The target was a bacterial Pleckstrin homology domain-containing protein. Its site combined a helix bearing charged and hydrophobic side chains with neighboring strands and the loop leading into them.

Target sequence: MGLLSGILGNASEAKSDIIEKELKTMLIDGEAVEKAYKLIRDLIIVTNRRLIVVDKQGVTGKKVDYLTVPFSKINRFSKESAGTLDLDQEMKIWVNGKVEPLAFKFKRDANIDDFYRVLSKSIL

The starting binder was a 116-residue nanobody: QLQLVESGGGLVQAGGSMRLSCAASGTILFYVMGWHRQAPGKQRELVAKILGSDTRYDDSVKGRFTISRDNTKNTVYLQMNSLKVEDTAVYYCAAYRLFKEGPDYWGQGTQVTVSS

The predicted pose of the binder on its target:
Amino acid sequence: MGLLSGILGNASEAKSDIIEKELKTMLIDGEAVEKAYKLIRDLIIVTNRRLIVVDKQGVTGKKVDYLTVPFSKINRFSKESAGTLDLDQEMKIWVNGKVEPLAFKFKRDANIDDFYRVLSKSIL
Amino acid sequence: QLQLVESGGGLVQAGGSMRLSCAASGTILFYVMGWHRQAPGKQRELVAKILGSDTRYDDSVKGRFTISRDNTKNTVYLQMNSLKVEDTAVYYCAAYRLFKEGPDYWGQGTQVTVSS
């Protein structure tokens, strides 16, 4: 019995072709994608240098926004603990120079604990 | 269009070791790379996959096989140790586009035969 999990979610992304094309232009020499997460609203791409937050929910749904958060600019982060209920969990990330955190909602099966661990390794 | 070419297969005695290579025609930096295998009369099954430094293995090969990559050569490796007769299969290199189900690119495969 072998289950492969934790690298990518299984769900298709309708805008994956556009996102792949844009990523090709965004990565710099020596930068590699380390993890990719499909969340309820956002996609999070973790490289060895930064987070790239991909917001697919523009006004018309046609535009994709890419927010770079360098690891050196992350102040602190938090996650909700897993409850006994089948509920989505929230991750918050505080970035230097911004009072309000970035908030990300994870579906129960989107492995928020893995993302928390990845952030810990990248920042500490 | 990413092209993948496997090499390194052949005949090996049980308990032996073998290293497979997969050369990609372009950058592998934003693909999940993987190895699959297909034994005679069976369906193709996932062996291992890698993204960045994160790896996952089928339980049947865990501890014996190691997937790795060299980003400067756009090459993925599968180190196979403690080989068993049941590891006999055609091994395929595969690439997954981010956020896509299943691999989008396949190599043509390399035969691995483990004799007792």

All structures and binding outcomes described here were predicted computationally, and none was measured. Residues are numbered sequentially along each chain, without an antibody numbering scheme. Each step made substitutions in the best design so far and was compared with that design.

The first step, Y31N in CDR1, was predicted to bind worse. Binder Y31 had formed a hydrogen bond with target E20 on the helix, whereas the variant could not be placed reliably. Asparagine can also donate hydrogen bonds but may have been too short to reach.

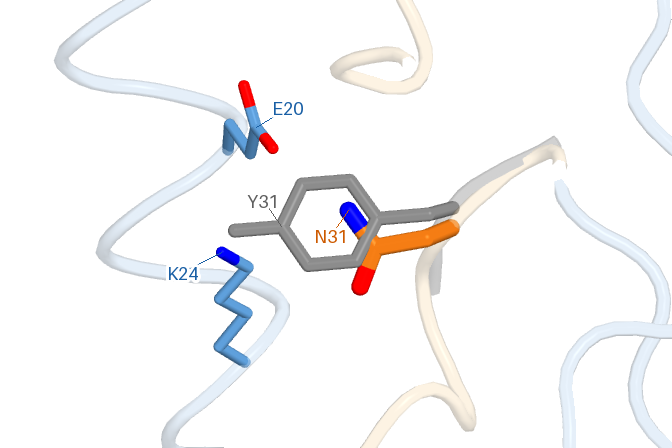
Y31N beside target E20 and K24, with the old side chain in gray, the new one in orange and target residues in blue. Dashes in these pictures mark polar contacts in a single prediction; the text follows the consensus of the predictions, so the two can differ.

With R56S in CDR2, computed binding went down. The arginine had rested against target L4, near the N terminus. The variant's position was uncertain, but serine lacks the long aliphatic stem that can cover a leucine.

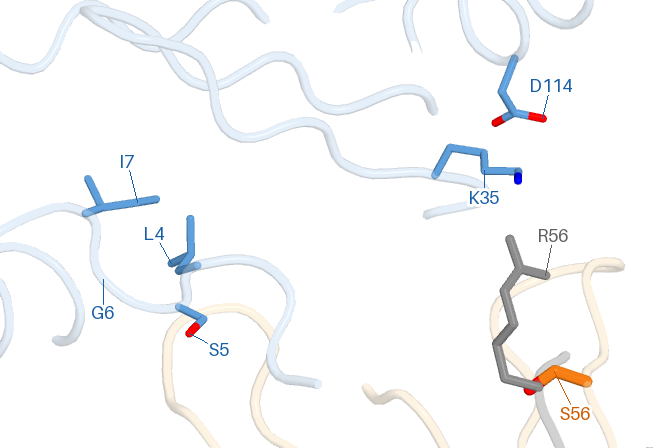
R56S with target L4, I7, K35 and D114.

G52L, also in CDR2, was disfavored by the calculation. The glycine backbone had been hydrogen-bonded to that of target V33, and no dependable complex emerged with leucine. Such a close approach between backbones may leave little room for a side chain.

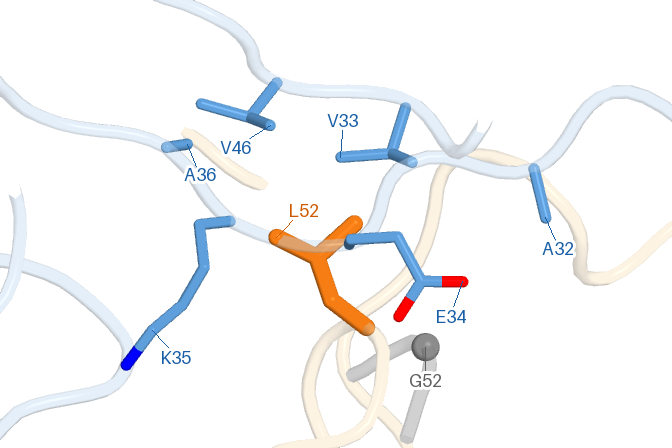
G52L overlaid on the earlier pose, near target A32, V33 and E34.

The double substitution L51W/L98W lowered computed binding. Binder L51 had lain against target I7, V33, E34 and K35, and binder L98, in CDR3, against V33. The bulky indoles may have crowded this surface, but the binding mode was unresolved and their effects could not be separated.

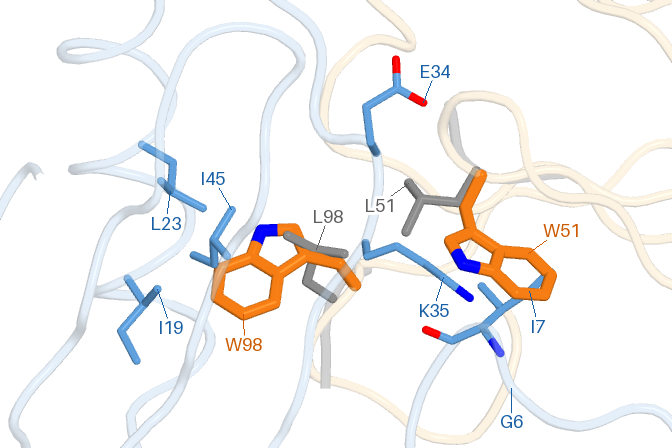
L51W/L98W overlaid on the earlier pose, near target I7, L23, K35 and I45.

L51H on its own was predicted to bind worse. It gave no reliable arrangement on the target. A flat, polar imidazole was probably a poor replacement for leucine against the hydrophobic target residues I7 and V33.

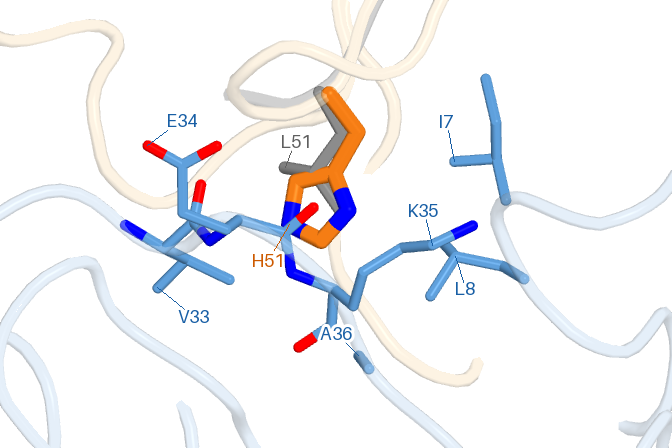
L51H overlaid on the earlier pose, near target I7, V33, E34 and K35.

The calculation disfavored R56K. Lysine preserved the positive charge, yet the complex in which arginine had touched target L4 became uncertain. Together with the serine result, this suggested that arginine's length or shape mattered beyond its charge.

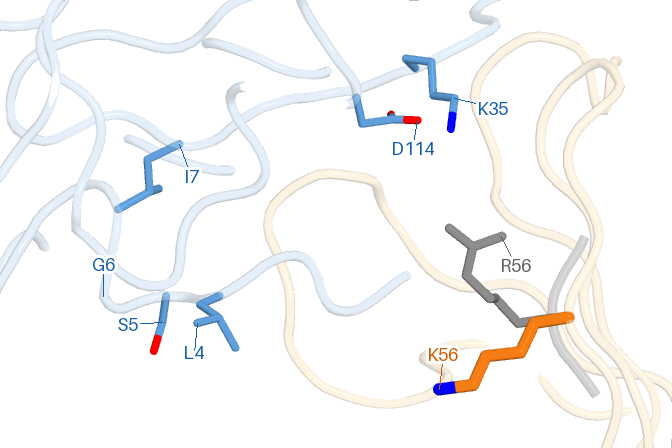
R56K with target L4, I7, K35 and D114.

Computed binding fell with Y31V. The variant's placement was unclear, but valine has no side-chain donor to replace the tyrosine's hydrogen bond to target E20. The starting sequence remained the best design so far.

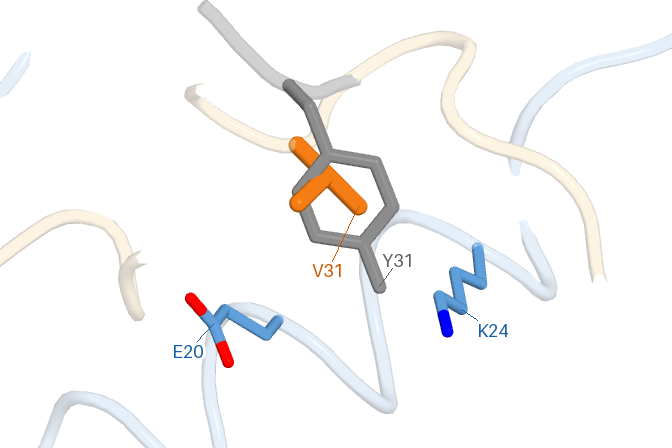
Y31V with target E20 and K24.

K100S in CDR3 was predicted to bind better and was carried forward. The lysine had only grazed target S16 and D17, and the serine only grazed I7, so local contacts did not explain the gain. The binder shifted, bringing its T27, L29 and F30 against target K24, L27 and L23, respectively, while losing some packing on target I7, L8 and K35.

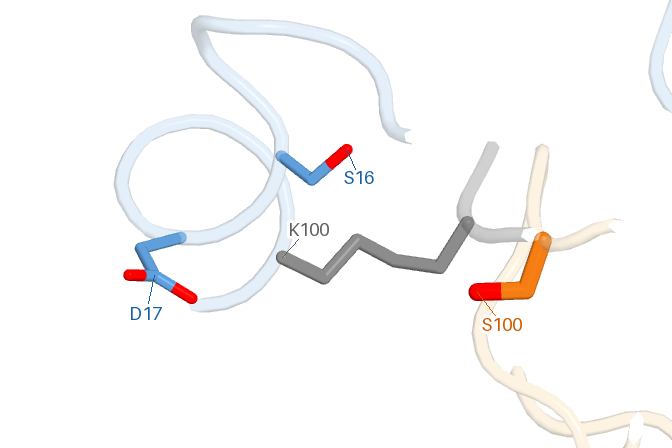
K100S with target S16 and D17.

I50P in CDR2 sent computed binding sharply down, leaving no trustworthy complex. The isoleucine had scarcely reached target L3, so a structural cause seemed likelier than a lost contact. Proline removes a backbone NH and restricts the chain, which could have distorted CDR2.

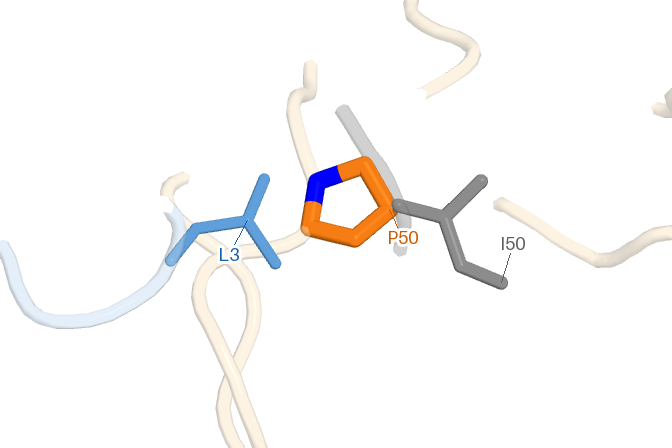
I50P overlaid on the earlier pose, near target L3.

G52I was strongly disfavored by the calculation. As with leucine, the backbone pairing with target V33 gave way to an ill-defined complex. Both results fitted a need for glycine's small size or conformational freedom.

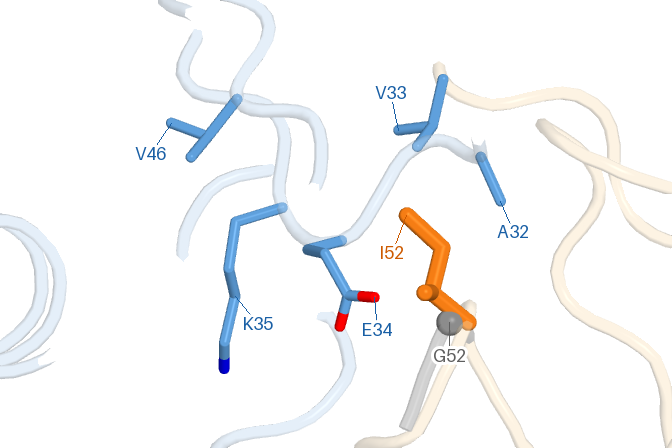
G52I overlaid on the earlier pose, near target A32, V33 and E34.

The L98I variant was predicted to bind far worse, and its orientation was unresolved. The leucine had sat loosely among target residues including L23, V33 and A36. These light contacts did not explain so large a loss, although branching closer to the backbone might have reshaped CDR3.

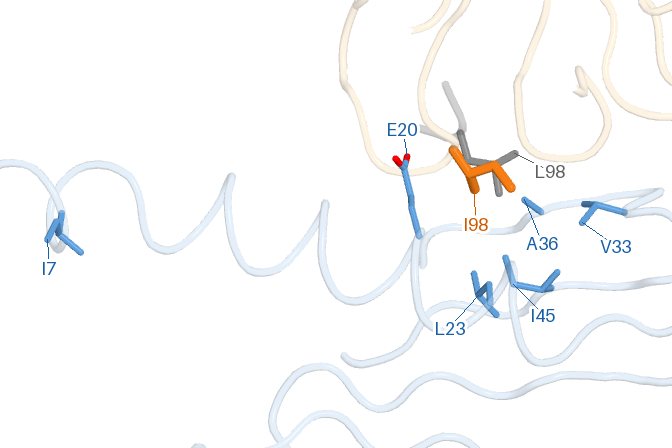
L98I with target L23, V33, A36 and I45.

F30V in CDR1 raised computed binding greatly and was retained. Phenylalanine had contacted target E20, L23, K24 and V33, whereas valine sat on L23, K24 and L27. Binder Y31 gained packing and a hydrogen bond with target K24, and binder R97 gained packing on D17, although binder S53 lost a hydrogen bond to E34. The smaller side chain may have let its neighbors settle against the helix.

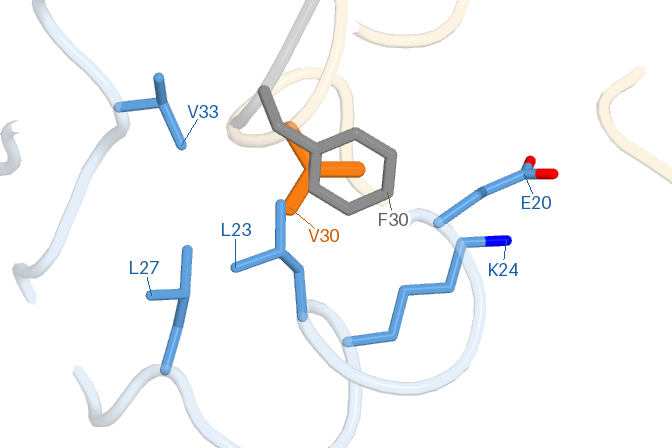
F30V with target E20, L23, K24, L27 and V33.

For V30Y/R97G, computed binding dropped steeply. Tyrosine kept the valine's contacts and added target E20. Glycine gave up the arginine's packing on target S16, D17 and E20 and its salt bridge to E20. Binder D104 also came near the similarly charged E20, and binder Y31 lost its hold on K24. Removing a positive charge beside this acidic patch was a plausible cause, though the step did not isolate it.

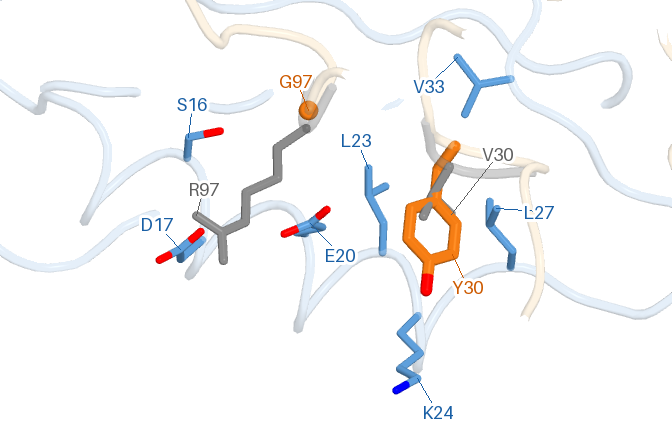
V30Y/R97G with target S16, D17, E20, L23, K24 and L27.

Y105W in CDR3 was predicted to bind much worse. The tyrosine had both packed against target E20 and hydrogen-bonded to it, while tryptophan made no consistent target contact. An aromatic ring alone was apparently insufficient without a hydroxyl positioned for the carboxylate.

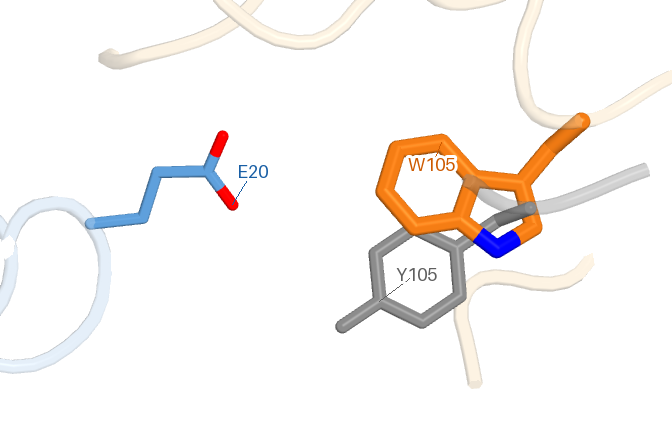
Y105W with target E20.

The calculation heavily disfavored Y31A. Tyrosine's packing and hydrogen bonds with target E20 and K24 were replaced by an alanine contact with V33. The binder moved, and its L29 lost the backbone hydrogen bond to target V33. Like asparagine and valine, alanine probably lacked the reach to anchor CDR1 to the helix.

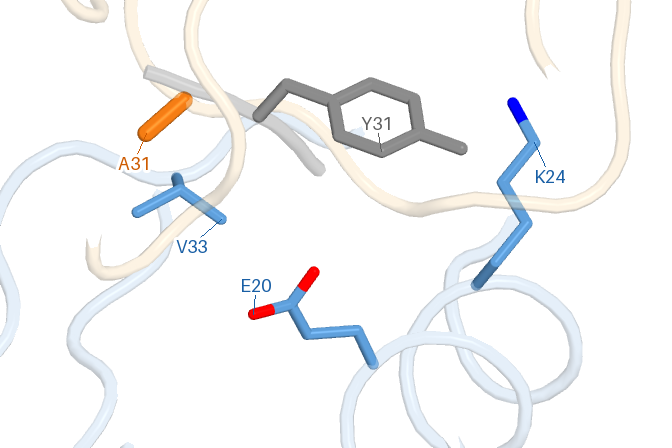
Y31A with target E20, K24 and V33.

L29I/V30D caused a large fall in computed binding, with no credible placement of the binder. Its L29 had touched target A32 and paired with the V33 backbone, while its V30 had covered L23, K24 and L27. A carboxylate between the target's leucines could be costly, and isoleucine could disturb the backbone pairing, but neither was tested alone.

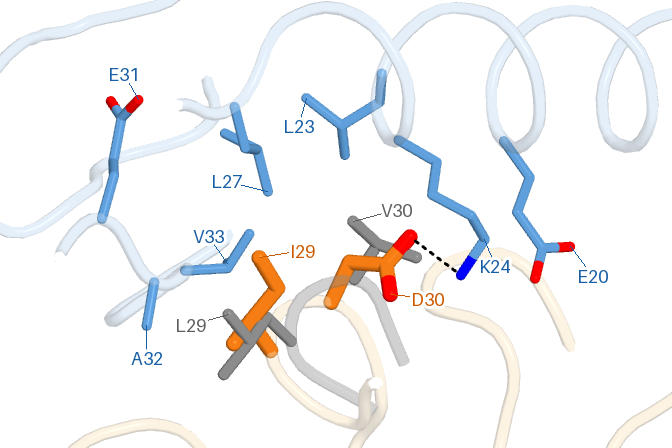
L29I/V30D with target L23, K24, L27, A32 and V33.

L29N/V30Y was favored by the calculation and became the best design so far. Asparagine kept the contacts with target A32 and V33 and added a hydrogen bond to the E31 backbone. Tyrosine retained the packing on target L23, K24 and L27, although binder Y31 lost its K24 contacts. An amide suits an exposed loop backbone, but the gain could not be assigned to either substitution. The result also made R97G the likelier cause of the V30Y/R97G loss.

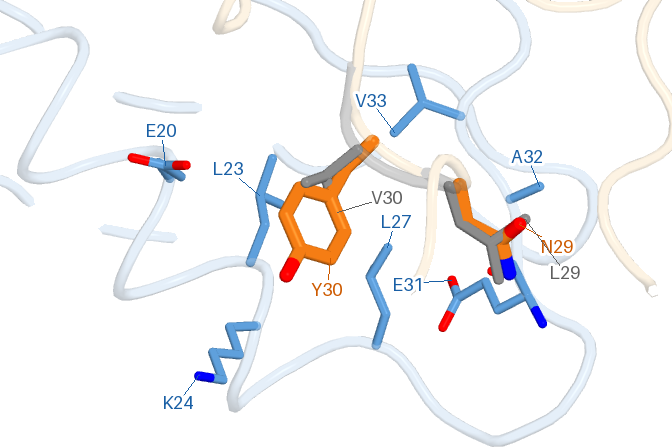
L29N/V30Y with target L23, K24, L27, E31, A32 and V33.

D54S in CDR2 left computed binding about the same and was not kept. Aspartate had formed a salt bridge with target K35 but also lay near the negatively charged D114. Serine hydrogen-bonded to K35 instead, so the lost attraction and relieved repulsion may have offset each other.

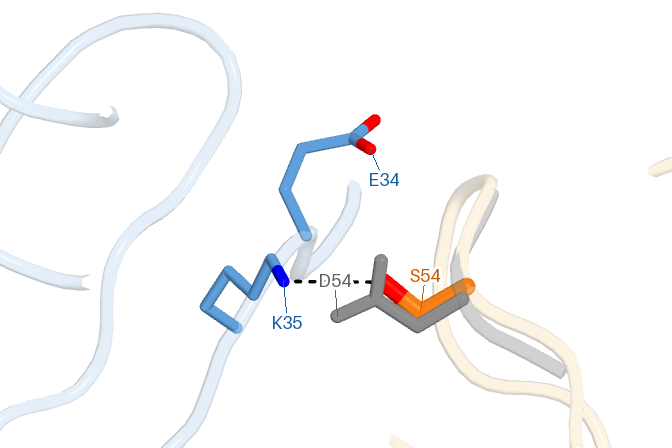
D54S with target E34 and K35.

R97E was predicted to bind worse. Arginine had lain along target S16, D17 and E20, forming a salt bridge with D17. Glutamate found a salt bridge with target K24 but sat close to the like charge of E20. The binder shifted and its Y31 lost contact with E20, consistent with this patch preferring a positive partner.

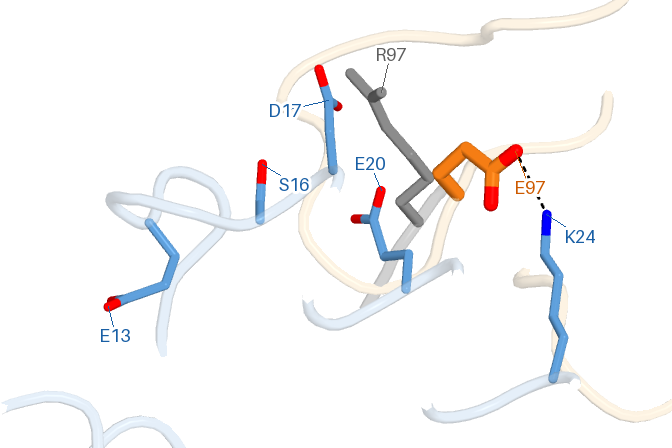
R97E with target S16, D17, E20 and K24.

The best design overall carried L29N/F30Y/K100S relative to the start. It was predicted to bind far better than the starting nanobody, and its interface was modelled with confidence.

Final sequence: QLQLVESGGGLVQAGGSMRLSCAASGTINYYVMGWHRQAPGKQRELVAKILGSDTRYDDSVKGRFTISRDNTKNTVYLQMNSLKVEDTAVYYCAAYRLFSEGPDYWGQGTQVTVSS

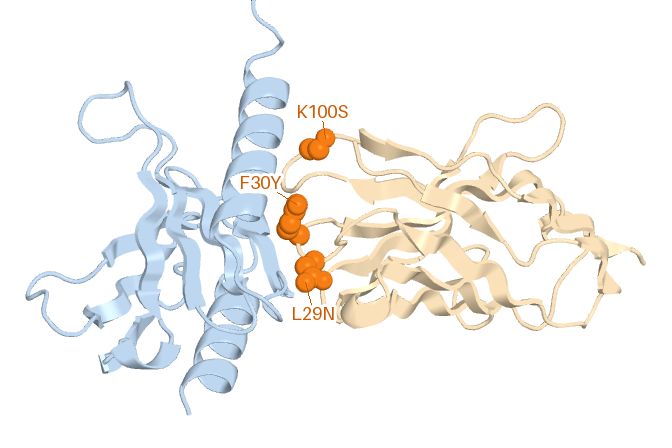
The final complex, with the target in pale blue, the binder in pale orange and side chains that differ from the start as orange spheres.

Taken together, the predictions favored a binder that met the acidic part of the target helix with a positive charge and long hydrogen-bond donors: binder R97 at target D17 and E20, and binder Y31 and Y105 at E20. For the patch formed by target L23, K24 and L27, they preferred valine to phenylalanine at binder position 30. Tyrosine there did better still when paired with N29, whose amide reached the target's loop backbone. Hydrophobic contact with the strands came from binder L51, L98 and F99, the last of which was never varied. The calculation also favored keeping binder G52 and R56, preferred serine to lysine at position 100, and accepted either aspartate or serine at position 54, opposite target K35.

The changes it disfavored in the binder were shorter side chains at 31, tryptophan at 105, bulk at 52, proline at 50, the tested replacements of leucine at 51 and 98, and a negative charge at 97 or, less certainly, at 30.